Scientist: A tryptophan sits among the loop histidines at this site on a bacterial cupin type-2 domain-containing protein. The binder is an 88-residue minibinder.

Target: MELKHFPAVDAVTFDSDKVKGVSGRVLIGKDDGAGHFCMRLFEIEPGGYTPRHSHDWEHEMFFHQGEGEVLGNGAWNAVRPGSVIYMPGGEEHQIRNTGTTPLVVVCLVPSFAPEM

Starting binder: QGPRERFEELLDKLKKEAKKGNVEKAIEYKDEIIEAVEEMREGGAKNLGKEILEELEEMEEDMKGMSKEEKKEFLINFLDYLRALLYF

Co-folded model of the target and the binder:
Amino acid sequence: MELKHFPAVDAVTFDSDKVKGVSGRVLIGKDDGAGHFCMRLFEIEPGGYTPRHSHDWEHEMFFHQGEGEVLGNGAWNAVRPGSVIYMPGGEEHQIRNTGTTPLVVVCLVPSFAPEM
Amino acid sequence: QGPRERFEELLDKLKKEAKKGNVEKAIEYKDEIIEAVEEMREGGAKNLGKEILEELEEMEEDMKGMSKEEKKEFLINFLDYLRALLYF
Repeated sequence: MELKHFPAVDAVTFDSDKVKGVSGRVLIGKDDGAGHFCMRLFEIEPGGYTPRHSHDWEHEMFFHQGEGEVLGNGAWNAVRPGSVIYMPGGEEHQIRNTGTTPLVVVCLVPSFAPEM
Repeated sequence: QGPRERFEELLDKLKKEAKKGNVEKAIEYKDEIIEAVEEMREGGAKNLGKEILEELEEMEEDMKGMSKEEKKEFLINFLDYLRALLYF
């Protein structure tokens, strides 16, 4: 059994023209012995955003804190604490923080996808 | 070593040369990066790989007319973006 508290897990930061104010943590992944899926956590600063893009694997998302919007099915969709999303492989997506506090999302990918 | 790990390693090498101001040497990694992305595509990352290849194809055109310092800043920012495409 692996038990962690996410603030103690090291974060990688992303801050560029096309991905802004984002930090990411691999909470549970291959290094913990997880063979089926990887659990990541992203924090997005107010006004921050992830890349707008698509790829071959799905995401499952749980929004823990903050308010924002997710691009999916060609439209922006509001998210808040408790929002859940299935993002299919091949669908163009982006997460943006439209609120005034950090947007915190738990994001799962299949174990064959890049973890971080 | 799988193709994703090699891709990330090559991005790190390119970024290190760009930070030193060795823009021409940094760009020499482009062909190796393309090879790693093609292997990622063959291994199932077709949509992601296509996106990365399109960005790489535009990279040199986007740098035309830039000073050496502008190219350095562009490459560092561009490579951080390419790495981000893997995770989001």

Colleague: The structures and their effects on binding are all computed, with no experimental test behind them. Each mutant is compared with the baseline, the best design so far.

Scientist: How would you describe the impact of G44R+A84L on binding?

Colleague: Strongly negative, the predictions suggest. The binder's loop residue G44 only grazes target D56, while A84 on helix 4 rests against target F14 and V19. Leucine may crowd that spot, but the mutant has no reliable pose, and neither mutation is isolated.

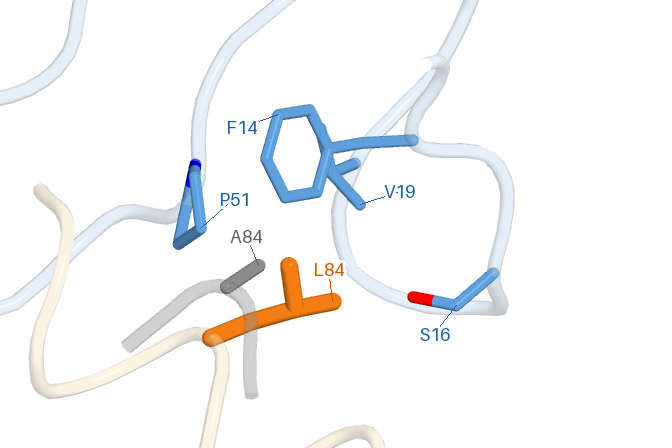
A84L, with the old side chain gray, the new one orange, and target F14, S16, V19 and P51 blue. Here and below, any dashes link polar atoms that lie close in one sampled model; the discussion ignores those that don't recur across predictions.

Scientist: Does K46H+D80Y gain or lose affinity?

Colleague: It loses predicted affinity. K46 on helix 3 hydrogen-bonds through its backbone to target D56, and D80 on helix 4 hardly reaches target F14. The mutant's placement is uncertain, so contacts don't explain the loss.

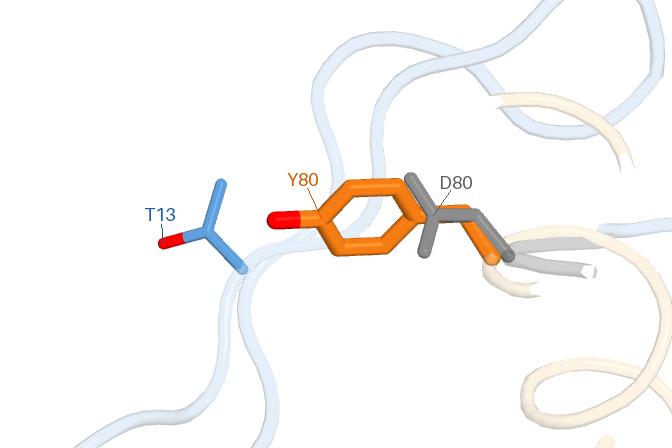
D80Y beside target T13.

Scientist: Is E55I+A84M expected to increase affinity?

Colleague: No, a large decrease is expected. Isoleucine cannot keep the salt bridge from E55 on helix 3 to target K18, and methionine may be too bulky beside target F14 and V19. Without a dependable pose, either could be responsible.

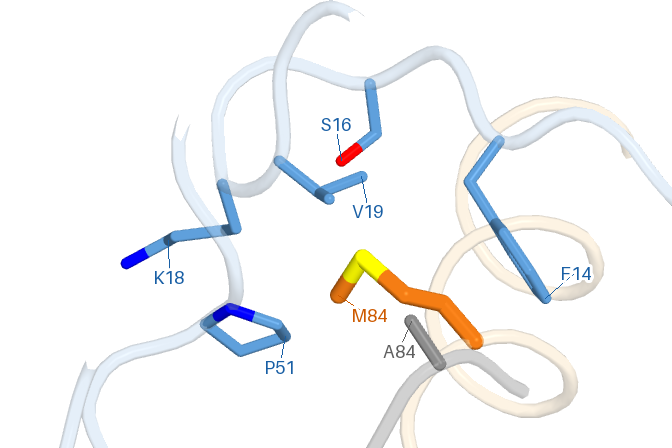
A84M among target F14, S16, K18, V19 and P51.

Scientist: If F88I were the only change, would binding remain the same?

Colleague: Yes, about the same in the model. The binder's terminal F88 nestles among target F14, V22, F42, T50 and P51, its backbone hydrogen-bonding to H53, H55, H59 and H93. Isoleucine keeps all but V22 and H53, which apparently suffices. The baseline retains F88.

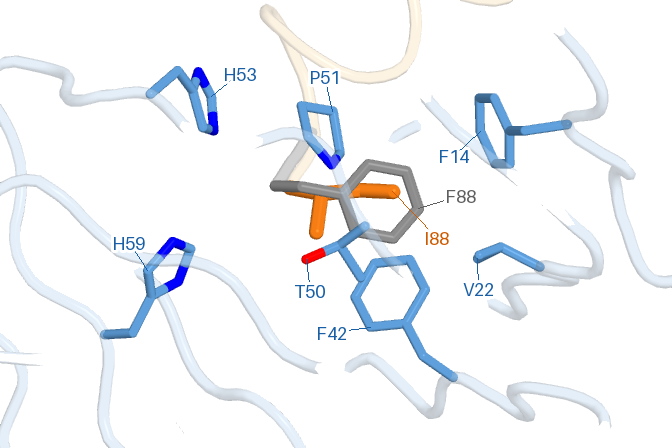
F88I with target F14, V22, F42, T50, P51, H53 and H59.

Scientist: What impact does L86R+F88S have?

Colleague: A strongly negative one is predicted. L86 on helix 4 lies against target P114, and F88 fills the hydrophobic pocket. Making both polar plausibly sacrifices that packing, although no trustworthy pose emerges.

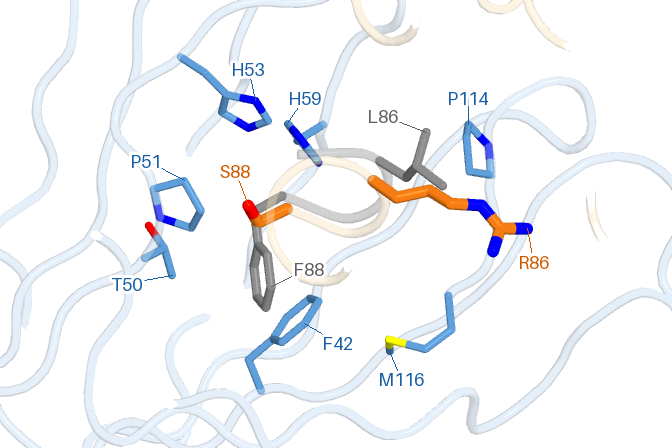
L86R+F88S with target F42, T50, P51, H53, H59, P114 and M116.

Scientist: Does L48Y gain or lose affinity against the baseline?

Colleague: It is predicted to lose affinity. L48 on helix 3 sits against target H55 and W57, with a backbone hydrogen bond to D56. A rigid ring may fit poorly there, but the new contacts are unresolved.

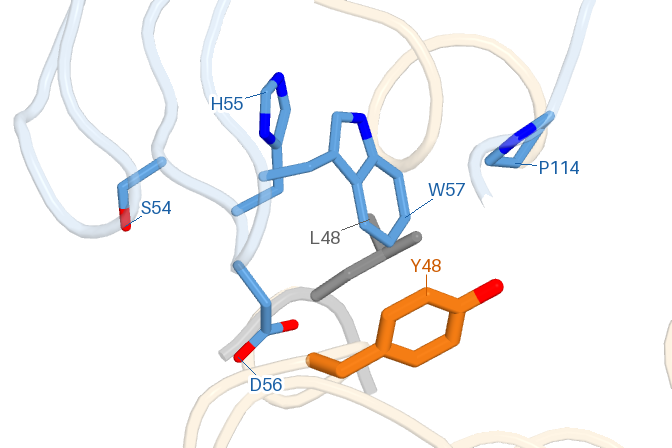
L48Y laid onto the earlier design's pose, with target S54, H55, D56, W57 and P114.

Scientist: Should L48R+F88L increase affinity?

Colleague: No, a decrease is expected. It puts a charge where leucine meets target H55 and W57, and removes the ring from the pocket around target F42. The mutant cannot be placed reliably, and the effects cannot be separated here.

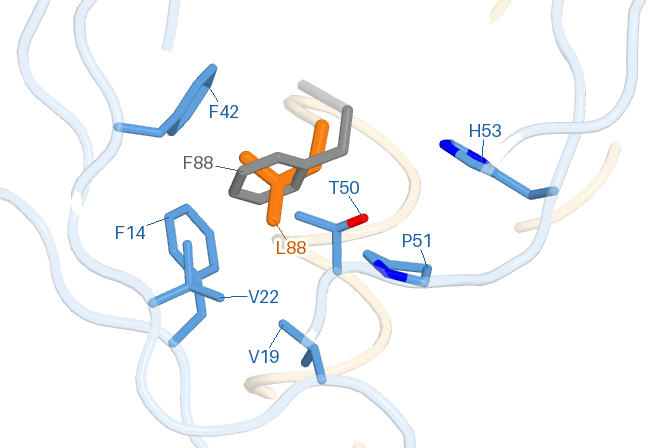
F88L with target F14, V19, V22, F42, T50, P51 and H53.

Scientist: With R4F+Y87W as the only difference, would binding stay the same?

Colleague: No, predicted binding increases, making this the baseline. On helix 1, F4 keeps arginine's contact with target P114 and gives up a hydrogen bond to the F112 backbone, but removes a positive charge near target K30. On helix 4, W87 trades target P114 and E115 for V12, G24, R25, V26 and F42. This pair alone cannot show which mutation helps.

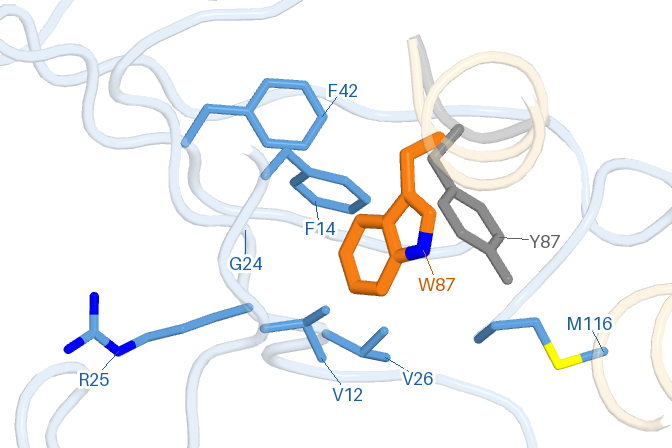
Y87W with target V12, F14, G24, R25, V26, F42 and M116.

Scientist: How would you describe the impact of L86Y?

Colleague: Negative, according to the model. Leucine's packing against target P114 disappears, and tyrosine merely brushes target W57. Binder N77 also loses a hydrogen bond to target D17. Leucine seems the better shape for the proline surface.

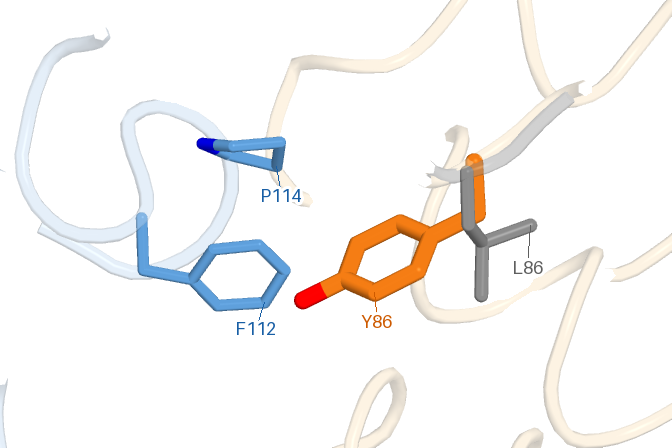
L86Y near target F112 and P114.

Scientist: Does W87Y gain or lose affinity?

Colleague: It gains predicted affinity and is carried forward. Tyrosine returns to target P114 and E115 while keeping F14, M116 and its backbone bond to R40, so tryptophan's wider reach appears to be no advantage. Only R4F now differs from the start, which isolates it as beneficial, perhaps through relief of charge repulsion.

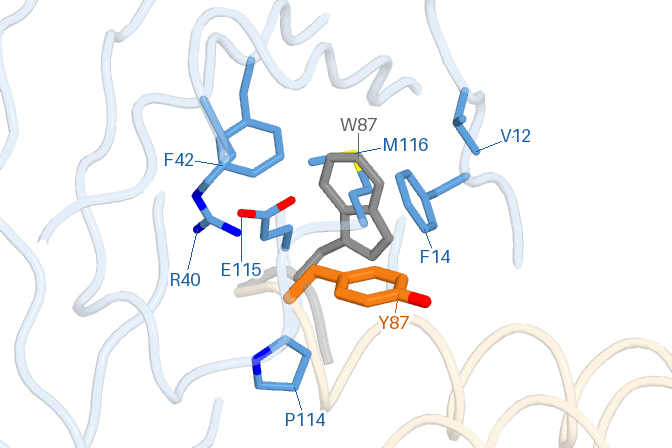
W87Y with target V12, F14, R40, F42, P114, E115 and M116.

Scientist: Is K46M+L48M expected to raise affinity?

Colleague: No, it is expected to fall. Both backbone bonds to target D56 persist, and M48 touches target H55 and W57 as leucine does. These contacts leave the decline unexplained.

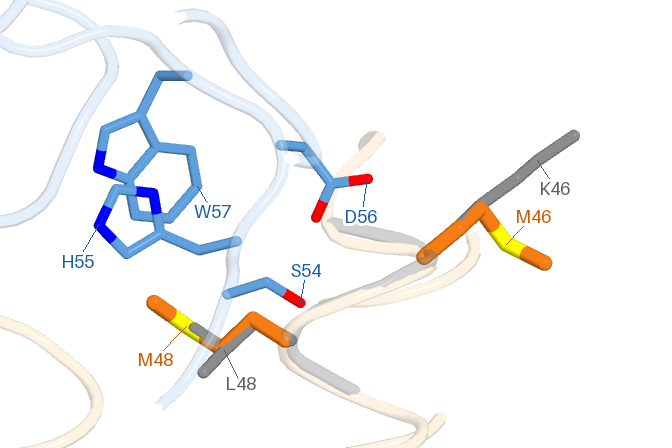
K46M+L48M beside target S54, H55, D56 and W57.

Scientist: Would F4M+K46R leave binding unchanged?

Colleague: No, modelled binding decreases. F4 lies against target W57 and P114 in this baseline, as does M4, and R46 keeps the backbone bond to target D56. A flat ring may suit those target rings better, but K46R could also be responsible.

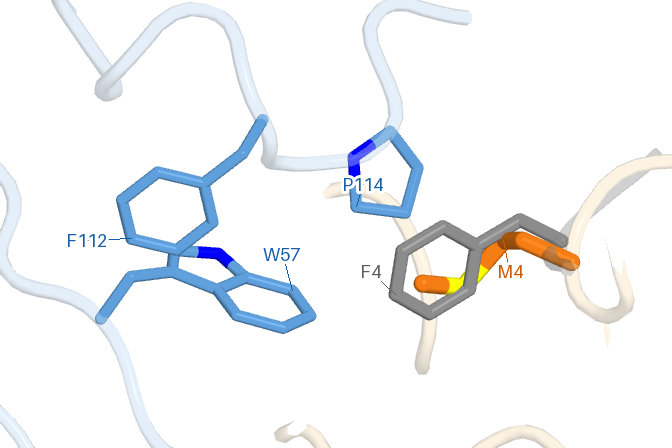
F4M near target W57, F112 and P114.

Scientist: What is the impact of N47I?

Colleague: Positive, by prediction, and it joins the baseline. This helix 3 position keeps its packing against target H55 and D56 and its backbone bond to D56, and now reaches S54 too. The branched, nonpolar side chain probably covers that loop more snugly.

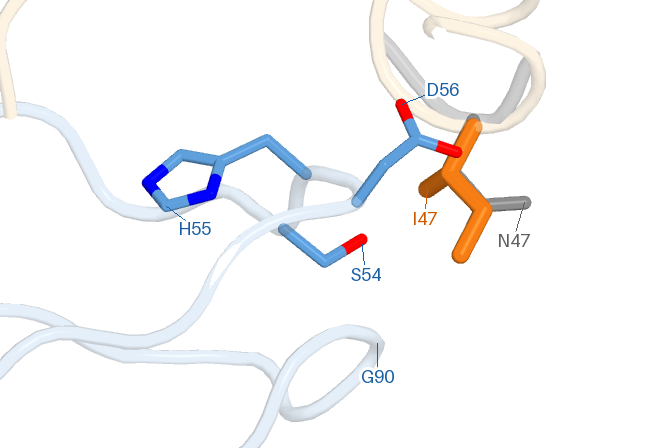
N47I with target S54, H55, D56 and G90.

Scientist: Does A84G gain or lose affinity?

Colleague: Computed affinity drops. Alanine's methyl group meets target F14 and V19, whereas glycine only skims F14, P51 and H53. Glycine probably leaves a gap and may also loosen the helix.

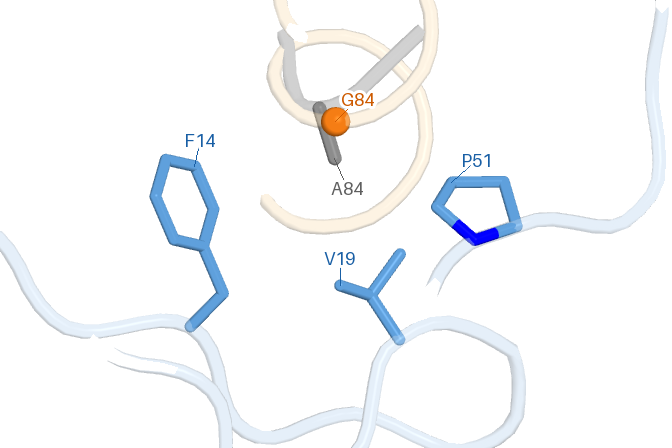
A84G with target F14, V19 and P51.

Scientist: Would you expect I47Y+E55M to increase affinity?

Colleague: No, the prediction is a decrease. Y47 exchanges target S54 for G90, while M55 forfeits the salt bridge to target K18 and finds no lasting partner. Losing that charge pair is a plausible cause, though it is not isolated.

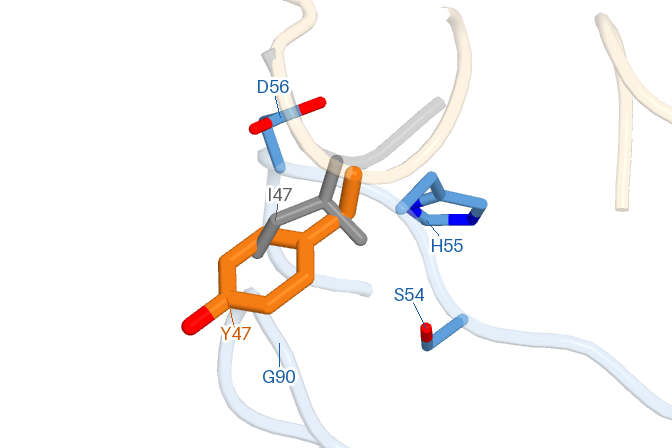
I47Y with target S54, H55, D56 and G90.

Scientist: If Y81D were the only difference, would binding hold steady?

Colleague: No, it is predicted to increase, and this becomes the baseline. Y81 on helix 4 leans on target K18 and P51. Aspartate instead hydrogen-bonds to target S16 and the backbone of D17 and K18. Carboxylates accept such bonds well, which seems to outweigh the like charge on nearby D17. Binder L85 also gains contact with target K18, and binder F88 with target V19.

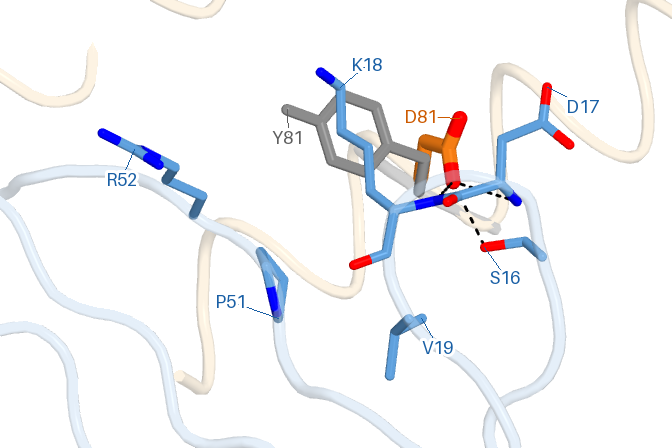
Y81D with target S16, D17, K18, V19, P51 and R52.

Scientist: How would you describe the impact of F88L alone?

Colleague: Negative in the model. Leucine keeps target F14, F42 and P51 but loses V19, V22 and T50, and its backbone bonds only to H59. Isoleucine, in the starting background, preserves more of the histidine bonds, so side-chain shape may govern how the terminus sits.

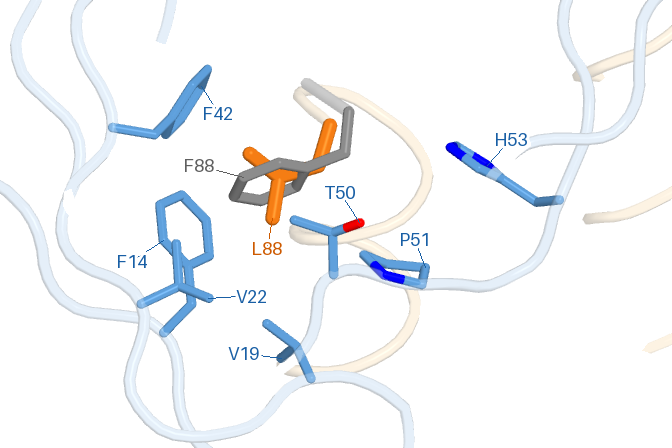
F88L among target F14, V19, V22, F42, T50, P51 and H53.

Scientist: Which design is best overall?

Colleague: The one carrying R4F+N47I+Y81D. It is predicted to bind far better than the start, with a confidently modelled interface.

Its sequence: QGPFERFEELLDKLKKEAKKGNVEKAIEYKDEIIEAVEEMREGGAKILGKEILEELEEMEEDMKGMSKEEKKEFLINFLDDLRALLYF

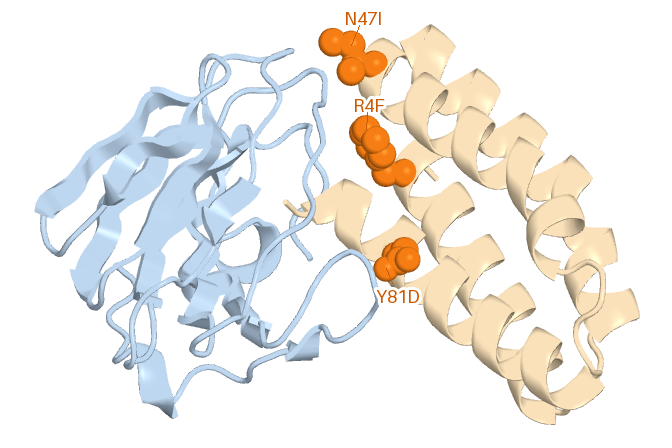
The final complex, with the target pale blue, the binder pale orange and side chains that differ from the start as orange spheres.

Scientist: So what does this target want from a binder?

Colleague: The predictions favor a hydrophobic anchor at binder position 88, phenylalanine or possibly isoleucine, with its backbone reaching the target's histidines. Nearby they favor Y87 against target F14 and P114 through M116, L86 against target P114, and a small alanine at 84. Along the target's S54 to W57 loop, they favor binder I47 and L48, backbone bonds from positions 46 to 48 to target D56, and binder F4 spanning target W57 and P114. The target's S16 to K18 loop suits polar partners: N77, D81 and E55.

They argue against arginine at 4, tyrosine at 48 or 86, glycine at 84, tryptophan at 87 and leucine at 88. Bulk at 84, serine at 88 and replacing K46 or E55 also look unfavorable, though that evidence comes only from paired mutations.